Student: The target is a CBS domain-containing protein from Gammaproteobacteria: MDVNKVMVSNVASCRHDTKLESIALMMWDNDCGCIPVVDSENKLIGIVTDRDIAMGAALQHKPLWEMTAQSICGEREVYCCKTRDDIHRALKLMQVHEVRRLPVVDSQNKLVGIISMGDVLASAEPAKDAALPLYELAAMLHAVSAHHTVPKLSASA

The starting binder is a 63-residue minibinder: SRVRRVFEELFRFFDNDYRAAYKFLRMVFEEHASNFSDEERREILRSPFGELMRRFEEEARRQ

This is the structural model for those sequences.
Amino acid sequence: MDVNKVMVSNVASCRHDTKLESIALMMWDNDCGCIPVVDSENKLIGIVTDRDIAMGAALQHKPLWEMTAQSICGEREVYCCKTRDDIHRALKLMQVHEVRRLPVVDSQNKLVGIISMGDVLASAEPAKDAALPLYELAAMLHAVSAHHTVPKLSASA
Amino acid sequence: SRVRRVFEELFRFFDNDYRAAYKFLRMVFEEHASNFSDEERREILRSPFGELMRRFEEEARRQ
């Protein structure tokens, strides 16, 4: 299954000089925890998370309107995947780099979406001889969660 | 058993690396249960999923 079938394609983004205050408002307006950073050609150059903003403000002792995306991600390596990548590759990258989300780029390195571990889990389908038993993992987790979140009725026992 | 089969498949998928498989399962756990109560999280840890995590964690510590 290709990443482009699972990814969220309506992605807000920012620039290297976008203030952290503005990025935080973008997260609020889009109900998301991360904003990719792109250049003038929409090529991916970074990513800023809500955790990055909180830790950056705490460690640099500066207000959010005095810091930019560059101050948070300017030196970090950016990990991403491509639209035609298999979702198993995306999961391996998330595991290796200890991230739960990856920006998705096209063949010209332009931002086209974000894929999350949650999106991959939600898209899992039964497959014989699958390389990763993702569907069974999701089923194990879902069965436990459903048990604890649904009230038991005596008549239905 | 289902746990044994899934363990072997995960191990193989992560190139026979116990630590990689453990890190993956921990990430899946946190993604799923990030807003769960302590009791709900403990229920998952007592389940077959929790057994997978414990088996990989134990093997990773012996490496």
């Amino acid at each position: 299954m290709d990443v482009n079938k699972v990814m969220v394609s309506n992605v807000a983004s920012c620039r290297h000089d976008t203030k952290l205050e503005s990025i935080a408002l973008m997260m609020w307006d889009n109900d998301c925890g991360c904003i990719p950073v792109v250049d003038s050609e929409n090529k991916l150059i970074g990513i800023v998370t809500d955790r990055d903003i909180a830790m950056g403000a705490a460690l640099q002792h500066k207000p959010l309107w005095e810091m930019t995306a560059q101050s948070i991600c300017g030196e970090r390596e950016v990990y991403c995947c491509k639209t035609r990548d298999d979702i198993h590759r995306a999961l391996k990258l998330m595991q290796v780099h200890e991230v739960r989300r990856l920006p998705v780029v096209d063949s010209q390195n332009k931002l086209v979406g974000i894929i999350s571990m949650g999106d991959v889990l939600a898209s899992a389908e039964p497959a014989k001889d699958a390389a990763l038993p993702l569907y069974e993992l999701a089923a194990m987790l879902h069965a436990v969660s459903a048990h604890h979140t649904v009230p038991k009725l005596s008549a239905s026992a | 058993s289902r746990v044994r089969r899934v363990f072997e498949e995960l191990f193989r998928f992560f190139d026979n690396d116990y630590r990689a498989a453990y890190k993956f399962l921990r990430m899946v756990f946190e993604e799923h249960a990030s807003n769960f109560s302590d009791e709900e999280r403990r229920e998952i840890l007592r389940s077959p999923f929790g057994e997978l995590m414990r088996r990989f964690e134990e093997e990773a510590r012996r490496q």

Where do they meet?

Tutor: The binder's helices cover a hydrophobic patch including target Leu91, Met117, Leu121, Leu137, Met140 and Leu141, bordered by Glu98, Arg100 and Glu136. All structures and effects here come from comparing computed interfaces, with nothing measured. Each step makes swaps in the reference, the best binder so far.

Student: Could Phe24→Glu + His32→Asn + Glu40→Asp give a tighter hold?

Tutor: No, a far looser one is predicted, with no reliable placement. In the reference, Phe24 lies against target Leu91, Gln95, Met117 and Leu132, where a charge probably fits poorly. Losing His32's hydrogen bond to target Ser145 might also matter.

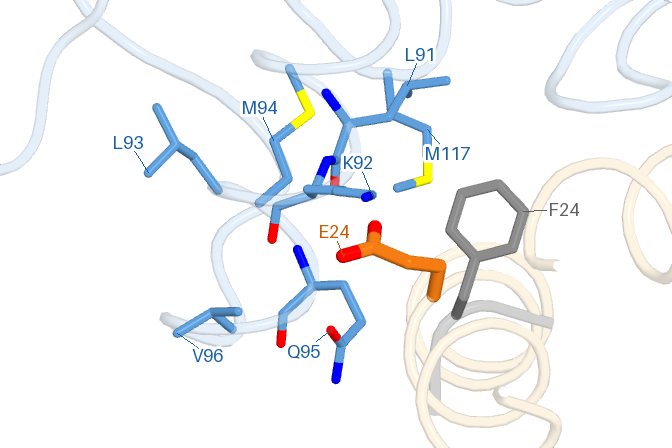
Phe24→Glu overlaid on the earlier pose near target Leu91, Gln95 and Met117, with the old side chain gray, the new orange and target residues blue. The close-ups each come from a single predicted structure, whose polar contacts are dashed; some don't hold up in repeat predictions, and the text doesn't count them.

Student: With Asp15→Gly + Arg41→Lys + Ile44→Leu, should we expect improvement?

Tutor: No, expect a steep decline and an uncertain pose. Ile44 touches target Val144, Asp15 only grazes target Lys92, and Arg41 has no lasting contact, so the contacts leave this unexplained.

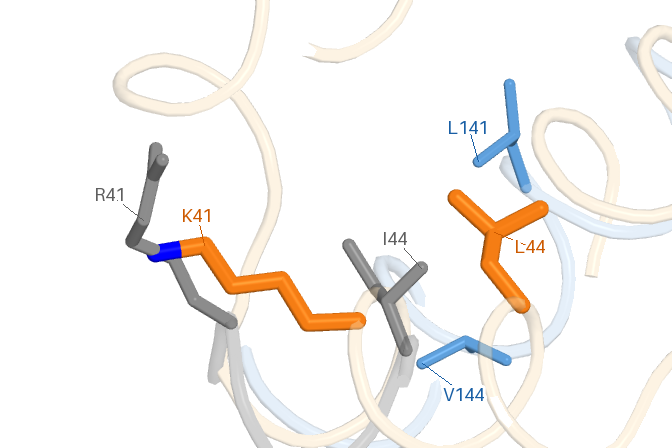
Ile44→Leu and Arg41→Lys overlaid on the earlier pose, with target Leu141 and Val144.

Student: Is Val28→Met deleterious to binding?

Tutor: No, it is predicted to help, and becomes the reference. In helix 2, valine touches target Met117 and Leu121. Methionine keeps both and reaches Leu137 and Leu141, so its longer, flexible chain seems to fill spare hydrophobic space.

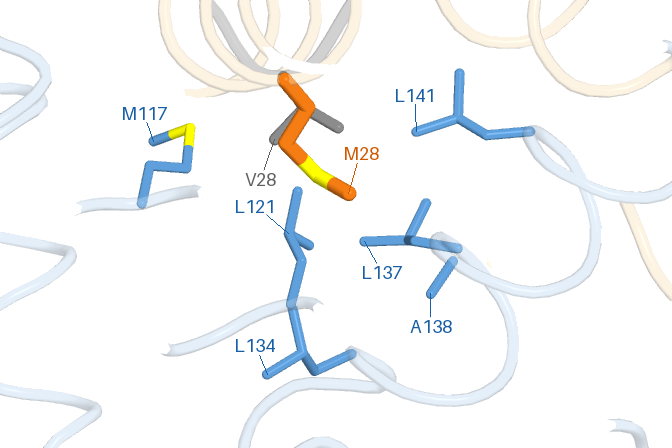
Val28→Met among target Met117, Leu121, Leu137 and Leu141.

Student: Does Arg2→Met + Glu9→Ser + Phe11→Tyr retain less affinity than the reference?

Tutor: No, it holds more in the prediction, and all are kept. In helix 1, Met2 adds target Glu136 to arginine's Met140 contact. Ser9 still touches target Pro133 but removes a negative charge near Glu136, plausibly easing repulsion. Position 11 stays off the interface. No swap can be credited alone.

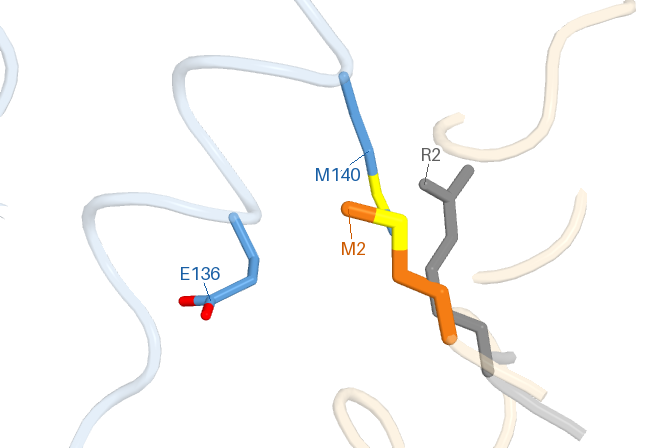
Arg2→Met beside target Glu136 and Met140.

Student: Could Ala20→Gly + Lys23→Thr + His32→Val tighten the hold?

Tutor: Yes, the modelled hold is tighter, making this the reference. Thr23 rests against target Glu98 without lysine's salt bridge. Val32 gives up hydrogen bonds to target Ser145 and the Leu141 backbone but still touches Leu141, and Gly20, like alanine, grazes target Gln95. Those polar links appear dispensable, though the source of the gain is unclear.

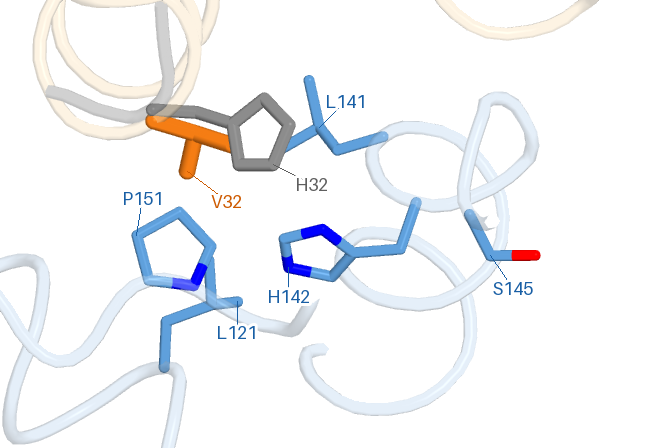
His32→Val near target Leu141, His142 and Ser145.

Student: Should we expect Phe24→Leu + Phe29→Val + Glu31→Ser to improve the binder?

Tutor: No, expect a large decline, without a dependable pose. Glu31 forms salt bridges with target Arg100 and Arg101 and a hydrogen bond to the Gly118 backbone. Serine is short and uncharged, and Leu24 lacks the broad ring. Phe29 makes no steady contact but might support the fold.

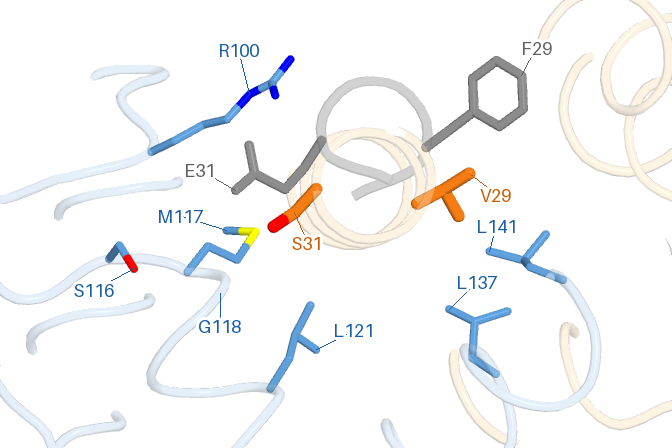
Glu31→Ser and Phe29→Val, with target Arg100, Met117 and Gly118.

Student: Is Ser9→Leu + Asp15→Trp + Leu52→Tyr deleterious?

Tutor: Yes, severely, by prediction. Leu9 keeps target Pro133 and Trp15 gains contact with target Lys92 and Val96, but position 52 loses target Met140. Phe13's backbone hydrogen bond to Lys92 and Glu31's bridge to Arg101 also vanish, suggesting the added bulk shifts the binder.

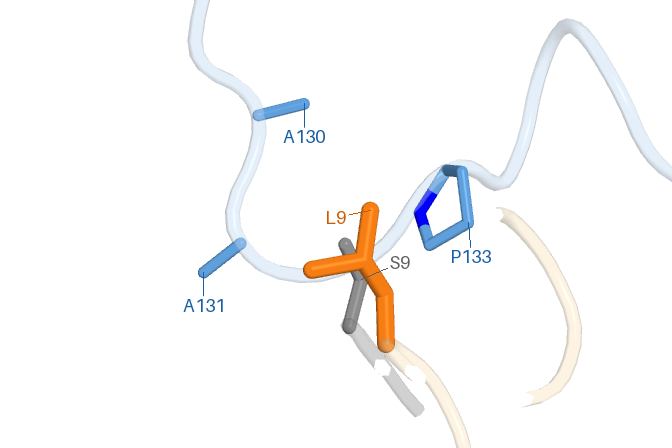
Ser9→Leu beside target Ala130, Ala131 and Pro133.

Student: Does Glu31→Asp + Phe36→Asn + Leu52→Met retain less affinity?

Tutor: Yes, much less is predicted. Asp31 keeps the hydrogen bond to target Gly118 but loses the arginine salt bridges, perhaps because it is shorter. Met52 still touches target Met140, and the loop's Asn36 only brushes target Ser145.

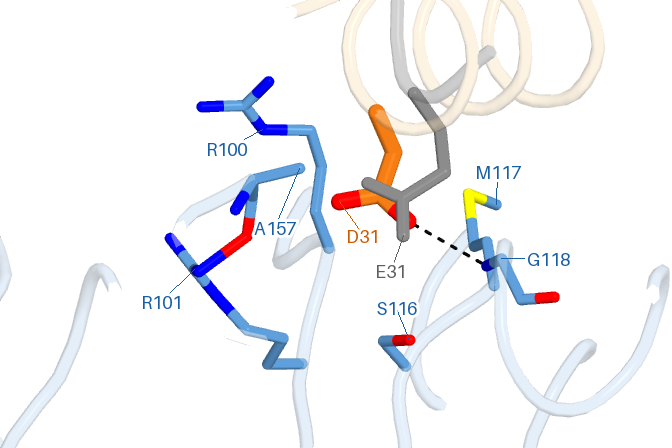
Glu31→Asp near target Arg100, Arg101 and Gly118.

Student: Could Thr23→Ser + Glu31→Met + Pro48→Met give a firmer grip?

Tutor: No, the computed grip is far looser and the pose unresolved. Met31 has length but no charge for the target's arginines. The other swaps alter residues touching target Glu98 and Met140, so the blame may be shared.

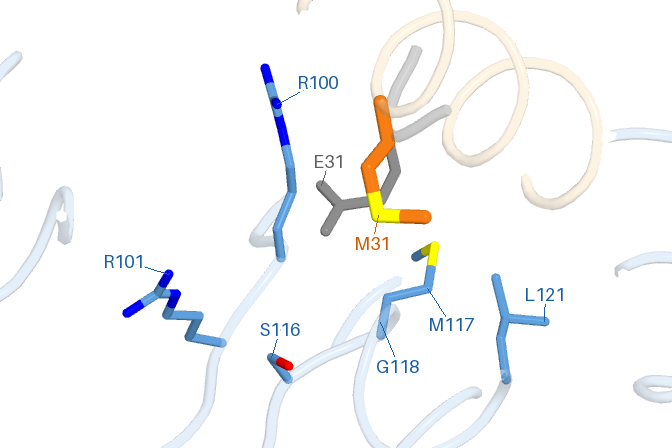
Glu31→Met near target Arg100, Arg101 and Met117.

Student: If we introduce Glu31→Gln + Ser47→Leu + Phe49→Val, should the binder improve?

Tutor: No, expect a sharp drop, with no trustworthy placement. Glutamine resembles glutamate but cannot form salt bridges. Valine is also much smaller than Phe49, which spans target Leu137, Met140 and Leu141 from helix 4. Ser47 has no stable contact to lose.

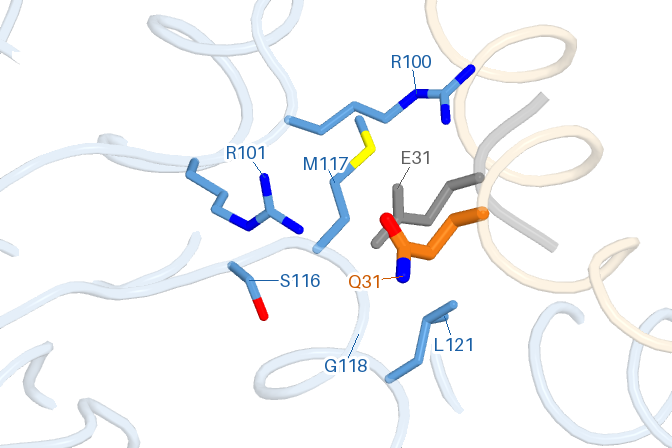
Glu31→Gln near target Arg100, Arg101 and Gly118.

Student: Is Met2→Arg + Val6→Ile + Phe36→Leu harmful?

Tutor: No, it is predicted to be about neutral, so the reference stays. Arg2 only skims target Glu136 and Met140, and Ile6 keeps Pro133 and Glu136 while losing Leu137 and Met140. Binder Leu25 picks up Leu137, possibly compensating, and Leu36 hardly reaches the target.

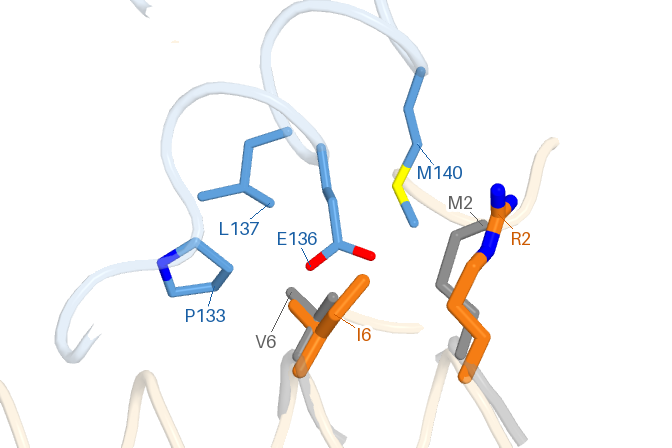
Val6→Ile and Met2→Arg with target Pro133, Glu136, Leu137 and Met140.

Student: Does Phe13→Leu + Phe24→Met + Phe49→Ile retain less affinity?

Tutor: Yes, far less in the model. On the target, position 13 keeps His88 but loses Lys92, Ala131 and Leu132, position 24 keeps only Gln95, and position 49 loses Leu137. These hydrophobic replacements apparently cannot cover what the rings do.

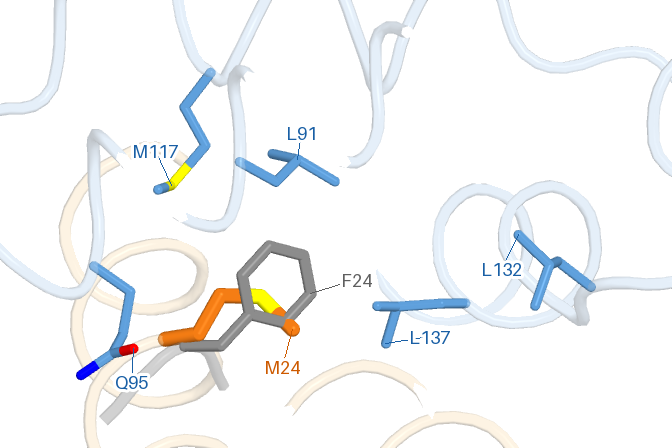
Phe24→Met with target Leu91, Gln95, Met117 and Leu132.

Student: Could Met28→Ile + Ile44→Pro + Leu52→Ile strengthen the hold?

Tutor: No, a much weaker hold is predicted. Like the original valine, Ile28 touches target Met117 and Leu121 but misses Leu137 and Leu141. Positions 44 and 52 keep their contacts, though proline may strain helix 3.

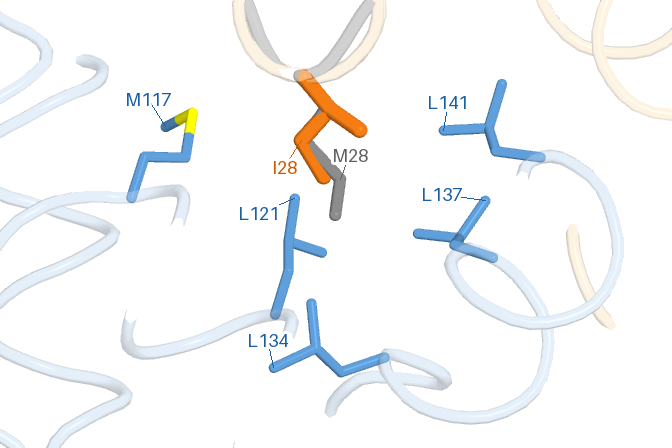
Met28→Ile among target Met117, Leu121, Leu137 and Leu141.

Student: Should we expect improvement from Asp38→Glu?

Tutor: No, expect no meaningful change, and the reference stands. This helix 3 position keeps its charge, and neither side chain engages the target steadily.

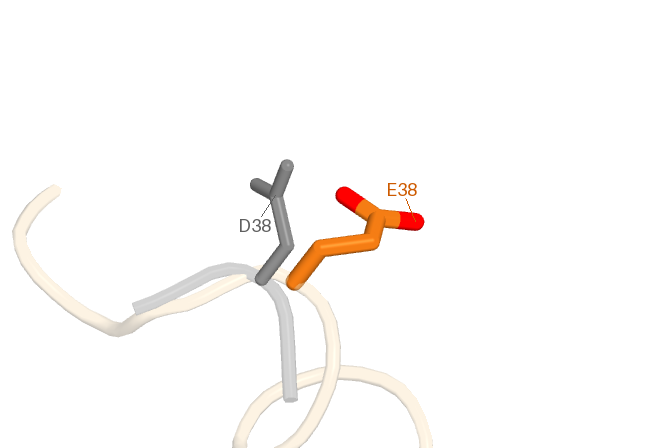
Asp38→Glu, with no target residue close enough to draw.

Student: Is Met28→Pro + Glu31→Asp + Phe36→Ser deleterious?

Tutor: Yes, strongly so in the prediction. Pro28 loses target Leu121 and Leu137 and may distort helix 2. Asp31 bridges to target Arg100 here, but loses Arg101, Met117 and Gly118. Position 36 remains away from the target.

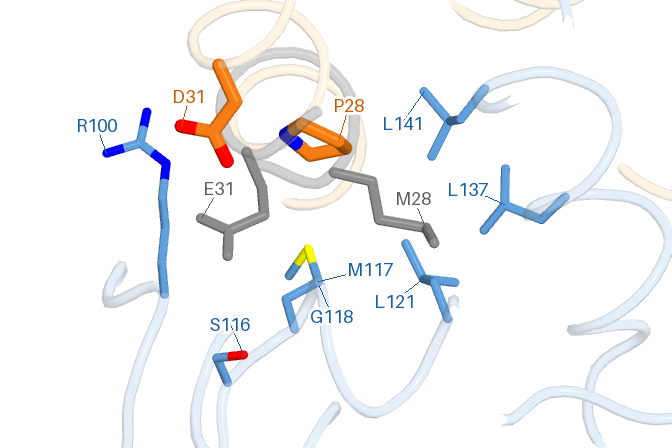
Glu31→Asp and Met28→Pro with target Arg100, Met117, Gly118 and Leu121.

Student: Does Met28→Ile + Ser47→Val + Phe49→Met retain less affinity?

Tutor: Yes, far less is expected, and the pose is uncertain. Met28 and Phe49 both cover target Leu137 and Leu141, so replacing them together probably weakens that patch, though the loop swap at 47 could contribute.

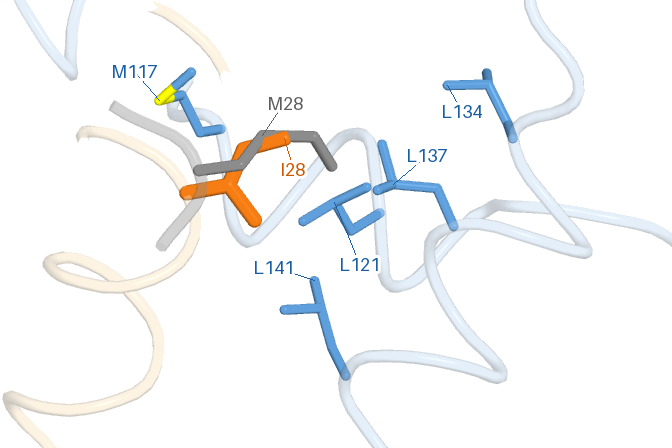
Met28→Ile with target Met117, Leu121, Leu137 and Leu141.

Student: Which design is best overall?

Tutor: The one carrying Arg2→Met + Glu9→Ser + Phe11→Tyr + Ala20→Gly + Lys23→Thr + Val28→Met + His32→Val. It is predicted to be far better than the start, with a confidently modelled interface: SMVRRVFESLYRFFDNDYRGAYTFLRMMFEEVASNFSDEERREILRSPFGELMRRFEEEARRQ

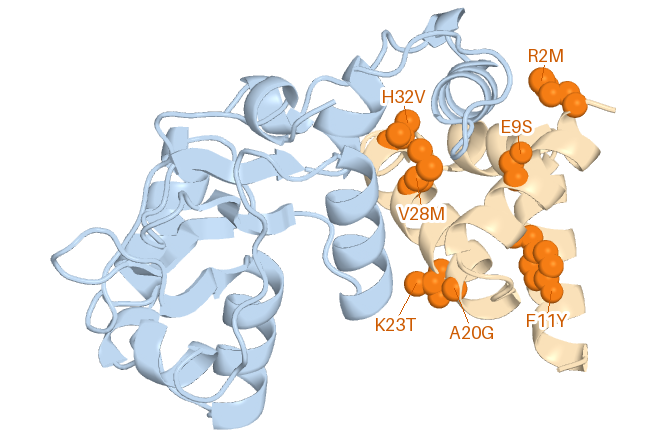
The final complex, with the target pale blue, the binder pale orange and side chains that differ from the start as orange spheres.

Student: What does this target want from a binder?

Tutor: The predictions favor broad hydrophobic coverage with a well-placed charge at its edge. The clearest case is binder Met28, long enough to reach from target Met117 to Leu141. They also favor aromatic rings at binder positions 13, 24 and 49, and Glu31 facing target Arg100 and Arg101, although these were only ever replaced alongside other swaps. Binder Met27, never varied, spreads from target Met94 to Met117, while small, uncharged side chains suit positions 9, 23 and 32 in the combinations tried. Avoid replacing the rings, shortening or neutralizing Glu31, putting branched residues or proline at 28, and adding bulk at 9, 15 and 52 together.